# Design review: a nanobody against a Streptomycetaceae DUF4913 domain-containing protein

Target, the DUF4913 domain-containing protein: MEEVLAVHRLLAQWAGFVAGVEDGYCWCAPEYHNDMACRDGLAEVWSALPAEPAAALRPVLDRWDARFRAATVPWPGHEEDVRWWRGRIPRLLEAEPGEPLSRGWPHGWDMMPFPRPDGVRVER

Starting nanobody, numbered sequentially along the chain: QVQLQESGGGLVQPGGSLRLSCAASGSTFSSHIMGWYRQPPGKQREWVATITSSGKTYYADSVKGRFAISRDNAKNTVYLQMNDLKPEDTAVYYCNAFRDMVSSWGQGTQVTVSS

Predicted structure:
Amino acid sequence: MEEVLAVHRLLAQWAGFVAGVEDGYCWCAPEYHNDMACRDGLAEVWSALPAEPAAALRPVLDRWDARFRAATVPWPGHEEDVRWWRGRIPRLLEAEPGEPLSRGWPHGWDMMPFPRPDGVRVER
Amino acid sequence: QVQLQESGGGLVQPGGSLRLSCAASGSTFSSHIMGWYRQPPGKQREWVATITSSGKTYYADSVKGRFAISRDNAKNTVYLQMNDLKPEDTAVYYCNAFRDMVSSWGQGTQVTVSS
């Protein structure tokens, strides 16, 4: 019971985050990194689910995971591991109108250690 | 966190070469993205080169074809081979280790390119 309630809450957090990424992520890179903690939590708690709730909830998780993959591109030079979501960058970043970019990055992303990849767009 | 120490800076004539080294300690080196930055006199620190944990490299336009970044994970060391040096390459060069949105910086090593 506790595990099912935890998974529902974490799925809602994941869904809200993914929807925000699809619309154009408007927060800084450290905030993006922190926002994915709910997906870490899902992976940790999922193994404790009884089989029946896990089977019922898997299609929901899979749909949001697929949406996240579609809304993101791989981190350059990253090989996927079990926390594959940690290796993804939003396809669309929002910036302030007229904001200067640093190596293609908007403010709050300029600490990234490589230039903005071709698959990542900045909307002003 | 990692601790970083640069070495290999010095005075060199235009057209010369230097190899910078950055020794890392304190944490898992192989999972960090490593980079070099530089601060020219009177200017802000600027990005020079990056090498990812999988070995993919990136360079600022001003150094492409002249500089080469590499890493040796067994020695916890990143290198910057600098060839065909120009007066505008004069700067303090800093090593950077990046992981989980956190950067660690070295103390810097002076490179001076002068006749």
């Amino acid at each position: 019971m506790e595990e099912v309630l935890a998974v529902h809450r974490l799925l809602a957090q994941w869904a809200g985050f993914v929807a925000g990424v699809e619309d154009g992520y408007c927060w800084c890179a450290p905030e993006y990194h922190n926002d994915m903690a709910c997906r870490d939590g899902l992976a940790e708690v999922w193994s404790a689910l009884p089989a029946e709730p896990a089977a019922a909830l898997r299609p929901v998780l899979d749909r949001w995971d697929a949406r996240f993959r579609a809304a993101t591109v791989p981190w350059p030079g990253h090989e996927e591991d079990v926390r594959w979501w940690r290796g993804r960058i939003p396809r669309l970043l929002e910036a302030e109108p007229g904001e200067p970019l640093s190596r293609g990055w908007p403010h709050g992303w300029d600490m990234m250690p490589f230039p903005r990849p071709d698959g990542v767009r900045v909307e002003r | 966190q990692v601790q970083l120490q640069e070495s290999g800076g010095g005075l060199v004539q235009p057209g010369g070469s230097l190899r910078l080294s950055c020794a890392a300690s304190g944490s898992t080196f192989s999972s960090h993205i490593m980079g070099w930055y530089r601060q020219p006199p009177g200017k802000q620190r600027e990005w020079v080169a990056t090498i990812t944990s999988s070995g993919k490299t990136y360079y600022a336009d001003s150094v492409k074809g002249r500089f080469a970044i590499s890493r040796d994970n067994a020695k916890n060391t990143v290198y910057l081979q600098m060839n065909d040096l120009k007066p505008e390459d004069t700067a303090v060069y800093y090593c950077n280790a990046f992981r989980d949105m956190v950067s660690s910086w070295g103390q810097g090593t002076q490179v001076t390119v002068s006749s």

All structures and changes in binding described here were computed, not measured.

1. The first mutant carried S53->T in CDR2, where the binder's serine had no consistent contact with the target. Predicted binding remained comparable, and the starting design stayed on as the current lead. The threonine only grazed target G77, so its extra methyl group probably had little to engage in this setting.

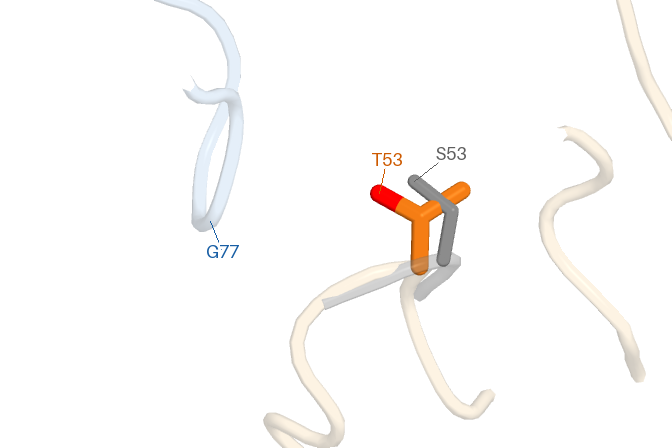
Binder S53->T near target G77, with the old side chain in gray, the new one in orange and the target in blue. Each close-up shows one of several predicted models, with close polar atoms joined by dashes; the discussion ignores those that don't recur across predictions.

2. Y58->D replaced a CDR2 tyrosine that lay against target P76, F114 and P115. The modelled interaction suffered badly, and the substitution was dropped. The mutant could not be placed on the target with confidence, so its contacts were unknown. Prolines and phenylalanine offer a nonpolar surface well suited to an aromatic ring, and a short, charged aspartate was probably unable to cover it.

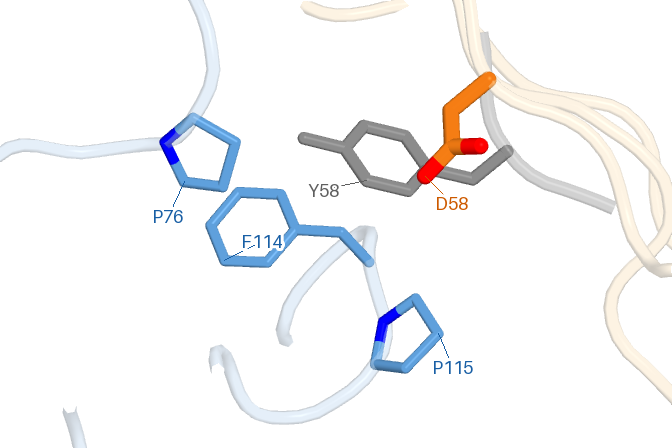
Binder Y58->D with target P76, F114 and P115.

3. K56->N exchanged a CDR2 lysine, which only brushed target G77, for a shorter, neutral residue. Introduced into the current lead, it produced a loss in predicted binding and was not kept. The asparagine brushed G77 just as lightly, so the contacts did not explain the result. The missing positive charge may have mattered.

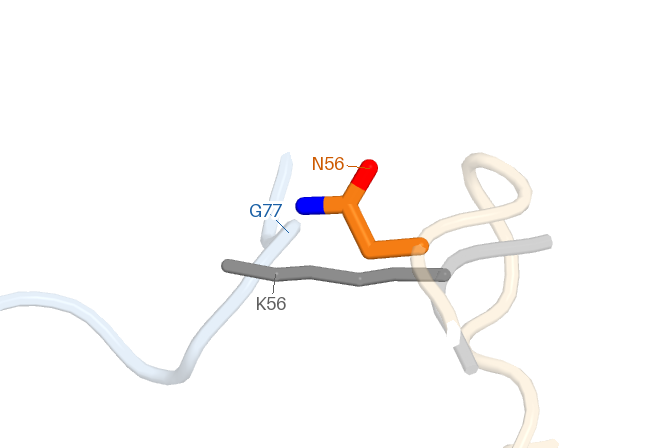
Binder K56->N with target G77.

4. S30->I put a hydrophobic side chain in CDR1, in place of a serine with no lasting target contact. Computed binding stayed about level, and the current lead was unchanged. The isoleucine found no steady partner either, which suggested that the position lay outside the interface.

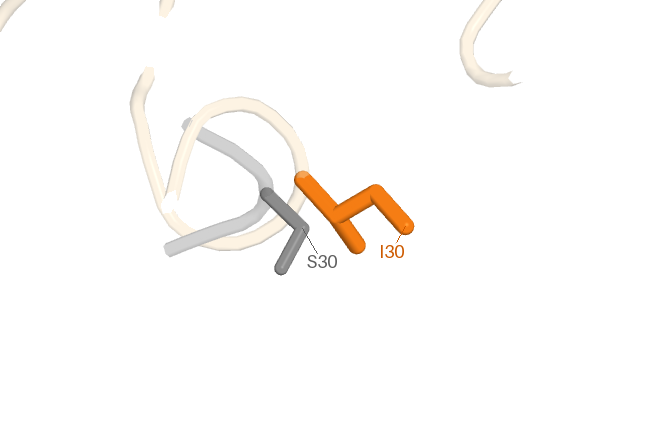
Binder S30->I, with no target residue near enough to be drawn.

5. I33->F enlarged a CDR1 residue that rested on target W75 and P113. The predicted interaction benefited, and this mutant became the current lead. The phenylalanine kept those partners and also reached target F114, while binder T52 came to lie against target G77. A broad, flat ring probably fitted this aromatic and proline-rich patch more fully than a branched aliphatic chain.

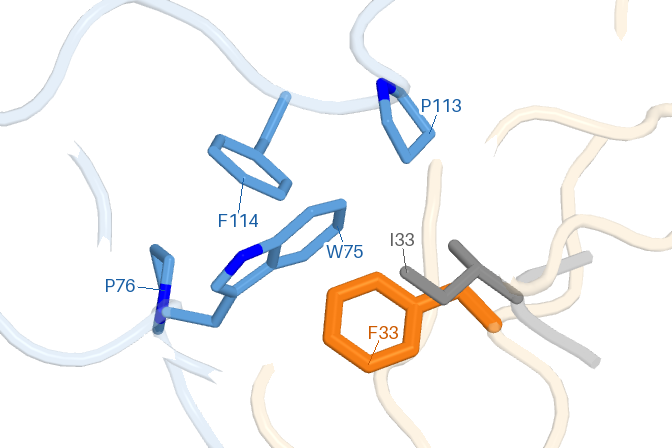
Binder I33->F with target W75, P76, P113 and F114.

6. S54->L altered a CDR2 serine that sat against target G77 and hydrogen-bonded to its backbone through both side chain and main chain. The substitution produced a gain in predicted binding and joined F33 in the current lead. Leucine gave up the side-chain bond but kept the main-chain one, and it stretched along target G77, H78 and E79. Binder F33 now also met target H78, and binder S53 bonded to the G77 backbone. Wider coverage of this target loop, together with better-seated neighbours, apparently outweighed the lost hydroxyl.

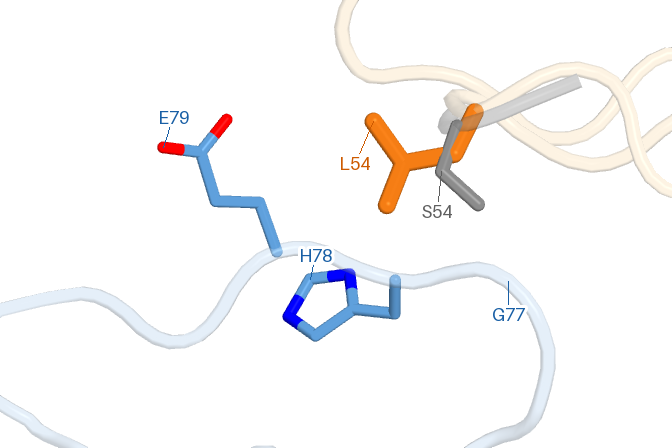
Binder S54->L with target G77, H78 and E79.

7. Y58->H put a smaller, more polar ring where the CDR2 tyrosine covered target P76, F114 and P115. Predicted binding deteriorated sharply, so the tyrosine stayed. Histidine still touched F114 and P115 but no longer P76. Binder T52 and S53 also lost their hydrogen bonds to the target G77 backbone, and binder F33 parted from target H78. Taken with the aspartate result, this suggested that the large tyrosine ring bridged the two target loops and helped hold CDR2 in position.

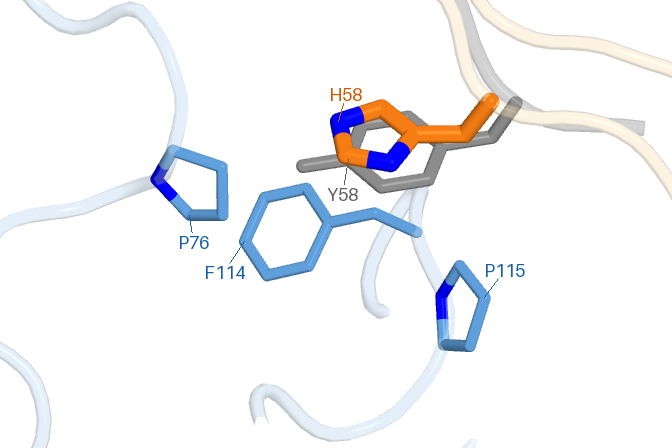
Binder Y58->H with target P76, F114 and P115.

8. T52->P replaced a CDR2 threonine that leaned on target G77 and hydrogen-bonded to its backbone. The modelled interaction suffered heavily, and the mutant was set aside. Proline stayed against G77 but had no hydroxyl with which to make the bond. That loss was a likely cause, and the rigid ring may also have strained the binder's loop.

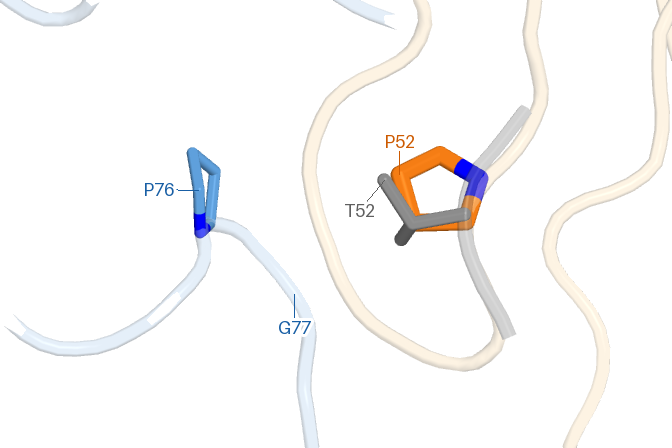
Binder T52->P with target P76 and G77.

9. F98->I removed a CDR3 ring that pressed against target W75 and P113. In the current lead it produced a large loss in computed binding and was discarded. No reliable bound arrangement emerged, leaving no new contacts to interpret. Since isoleucine is also hydrophobic, the size or flat shape of the ring was probably what mattered.

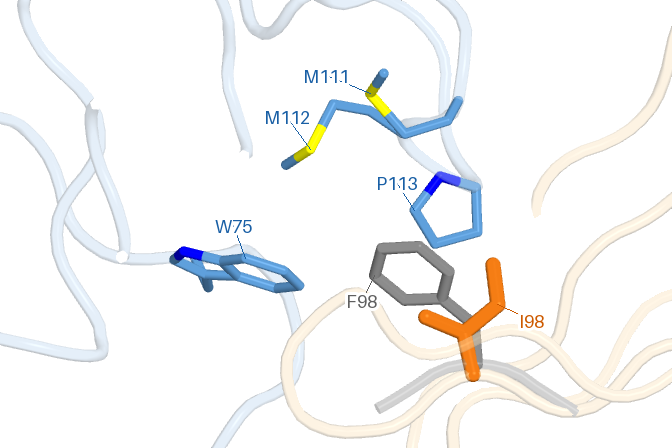
Binder F98->I, laid onto the earlier design's pose, with target W75, M111, M112 and P113.

10. F98->V placed a still smaller side chain at the same CDR3 site over target W75 and P113. Predicted binding deteriorated greatly, and F98 was retained. Valine kept contact with both residues, and binder D100 gained a backbone hydrogen bond to target H33 and a salt bridge with target R83. The contacts alone therefore did not account for the loss. Both substitutions at this position pointed to a need for an aromatic face, which the new polar contacts apparently could not replace.

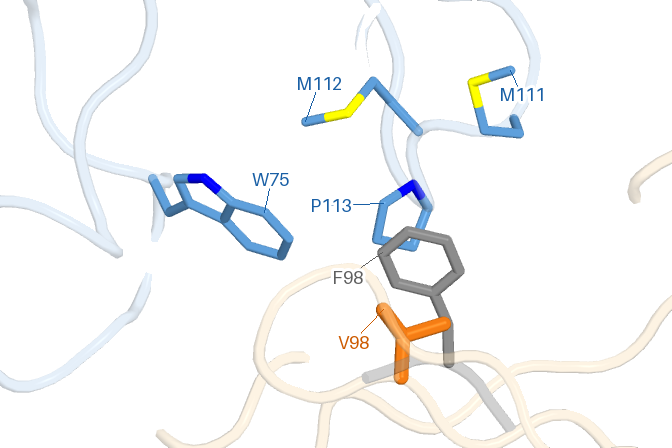
Binder F98->V with target W75, M111, M112 and P113.

11. L54->F introduced a ring where the CDR2 leucine ran along target G77, H78 and E79 and shared a main-chain hydrogen bond with G77. The interaction was predicted to suffer severely, and the leucine stayed. How this mutant would sit on the target remained uncertain. The bulkier, stiffer side chain may have been unable to follow the target loop as leucine did.

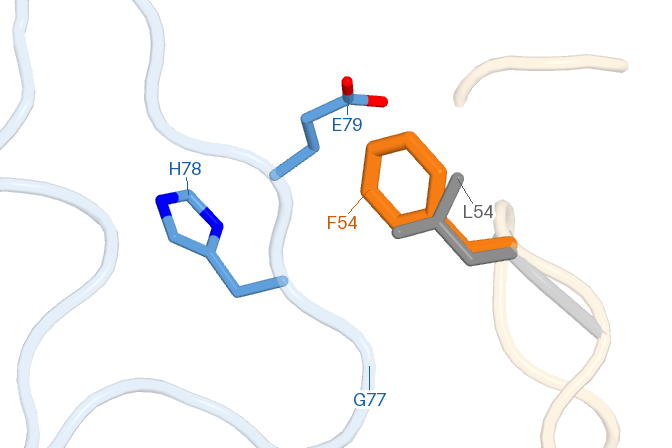
Binder L54->F with target G77, H78 and E79.

12. T52->V swapped the hydroxyl for a methyl group on the CDR2 threonine that touched target G77 and bonded to its backbone. This produced a large loss in predicted binding, and the current lead stood. Valine remained against G77 without the hydrogen bond, and binder F33 lost touch with target H78. Because valine nearly matches threonine in shape, this mutant implicated the hydroxyl more clearly than the proline mutant had.

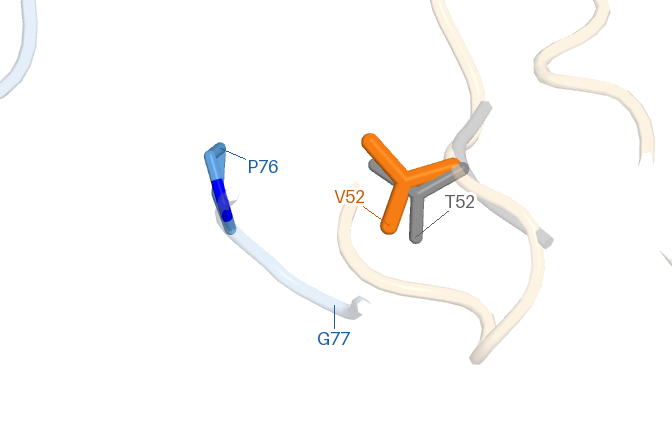
Binder T52->V with target P76 and G77.

13. L54->I changed only the branching of the CDR2 residue that spanned target G77, H78 and E79. Computed binding deteriorated markedly, and the substitution was rejected. Isoleucine touched only G77 and lacked leucine's main-chain bond to it. Binder F33 lost target H78, and binder S53 lost its bond to the G77 backbone. Branching next to the main chain probably kept CDR2 from settling against the loop. As with phenylalanine, being hydrophobic did not appear to be enough.

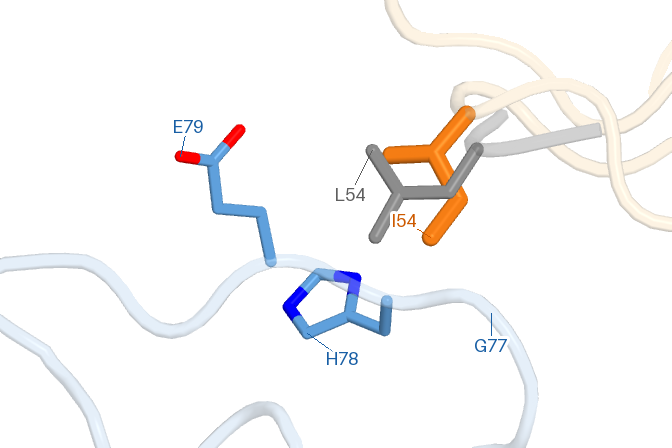
Binder L54->I with target G77, H78 and E79.

14. S53->T was tried again, now alongside binder F33 and L54, with the CDR2 serine hydrogen-bonded to the backbone of target G77. The predicted interaction benefited, and the mutant became the current lead. Threonine preserved that bond, and it both hydrogen-bonded to target H78 and rested against it. The same substitution had been neutral in the starting design, so the intervening changes had probably brought this position within useful reach of the loop.

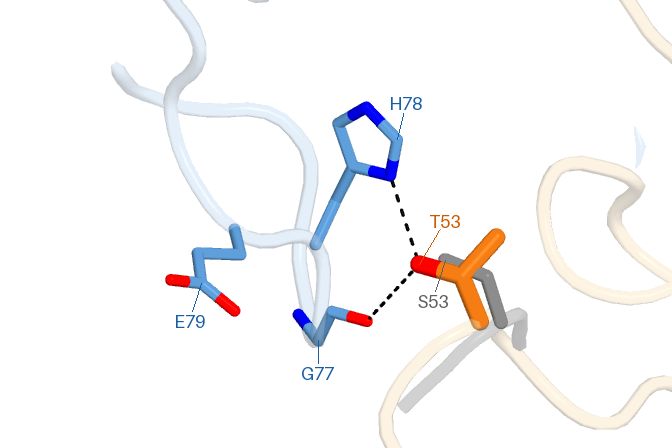
Binder S53->T with target G77, H78 and E79.

15. F33->Y added a hydroxyl to the CDR1 ring that sat among target W75, H78, P113 and F114. It produced no net change in predicted binding, and the current lead kept F33. Tyrosine held the same partners and bonded to the backbone of target P76, while binder T53 gained a main-chain bond with target G77. The ring seemed to do the useful work, and the new bonds may only have repaid the cost of taking polar groups out of water.

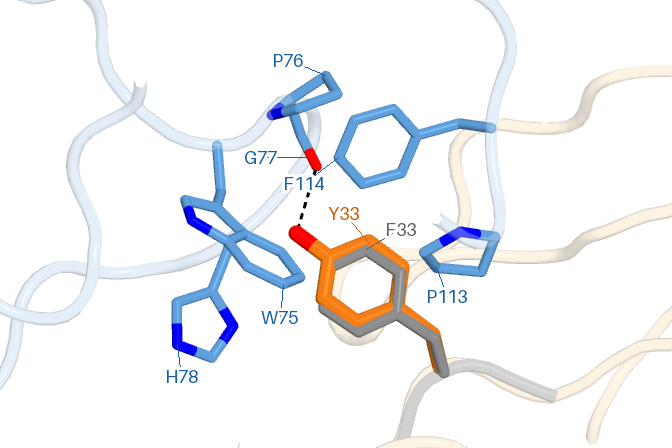
Binder F33->Y with target W75, P76, G77, H78, P113 and F114.

16. K56->E reversed the charge of the CDR2 lysine, which made only glancing contact with target P76 and G77. Predicted binding deteriorated, and the lysine was kept. Glutamate lay more firmly against G77, so direct contacts again offered no explanation. Asparagine and glutamate both removed a positive charge, which may have been attracted at longer range to acidic target residues such as E79.

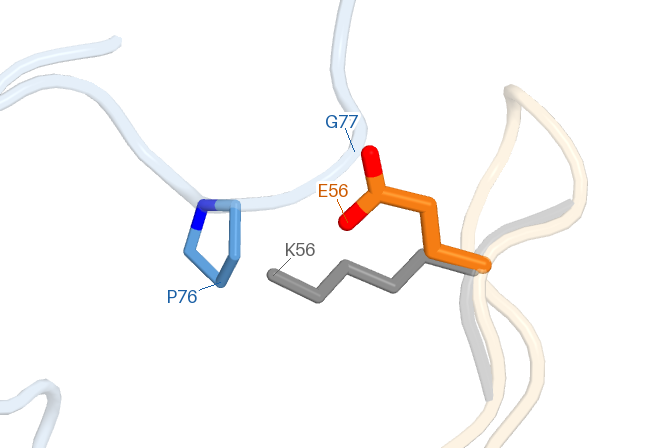
Binder K56->E with target P76 and G77.

The best design overall was mutant 14, which combined I33->F, S53->T and S54->L. It was predicted to bind far better than the starting nanobody, and its interface was modelled with confidence.

Final nanobody: QVQLQESGGGLVQPGGSLRLSCAASGSTFSSHFMGWYRQPPGKQREWVATITTLGKTYYADSVKGRFAISRDNAKNTVYLQMNDLKPEDTAVYYCNAFRDMVSSWGQGTQVTVSS

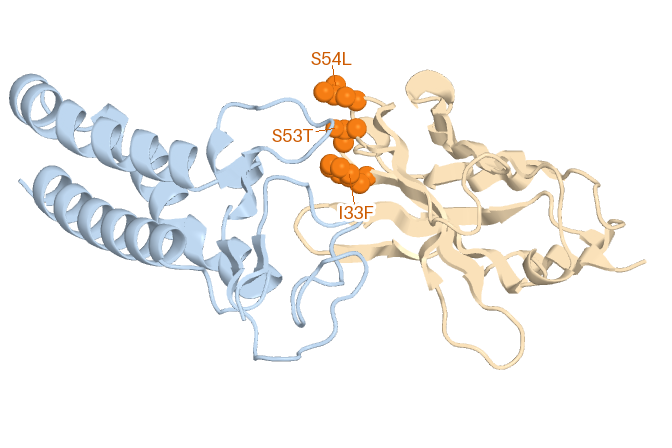
The whole final complex, with the target in pale blue, the binder in pale orange and the side chains that differ from the start as orange spheres.

The predictions favored a binder that covered two target loops, W75 to E79 and M111 to P115, with aromatic side chains. Binder position 33 did best with phenylalanine or tyrosine, position 58 with tyrosine across target P76, F114 and P115, and position 98 with phenylalanine on target W75, M111 and P113. Along target G77 to E79, they favored a closely fitted CDR2, with threonines at 52 and 53 bonding to the G77 backbone and leucine at 54 lying along the loop. Lysine was preferred at binder position 56, possibly for its charge.

The rest of the modelled interface was never varied, so its preferences remained untested. Binder W47 lay against target R103 and P115, binder T50 bonded to the backbone of target P113, binder D100 touched target H33, and binder M101 sat among target A29, H33, W75 and M112.

On the binder, the predictions argued against smaller polar residues at 58, branched aliphatic residues at 98, loss of the hydroxyl at 52, isoleucine or phenylalanine at 54, and loss of the positive charge at 56. Extra hydrogen bonds or salt bridges did not reliably improve predicted binding, which was best when the aromatic cover and the close fit of CDR2 were both preserved.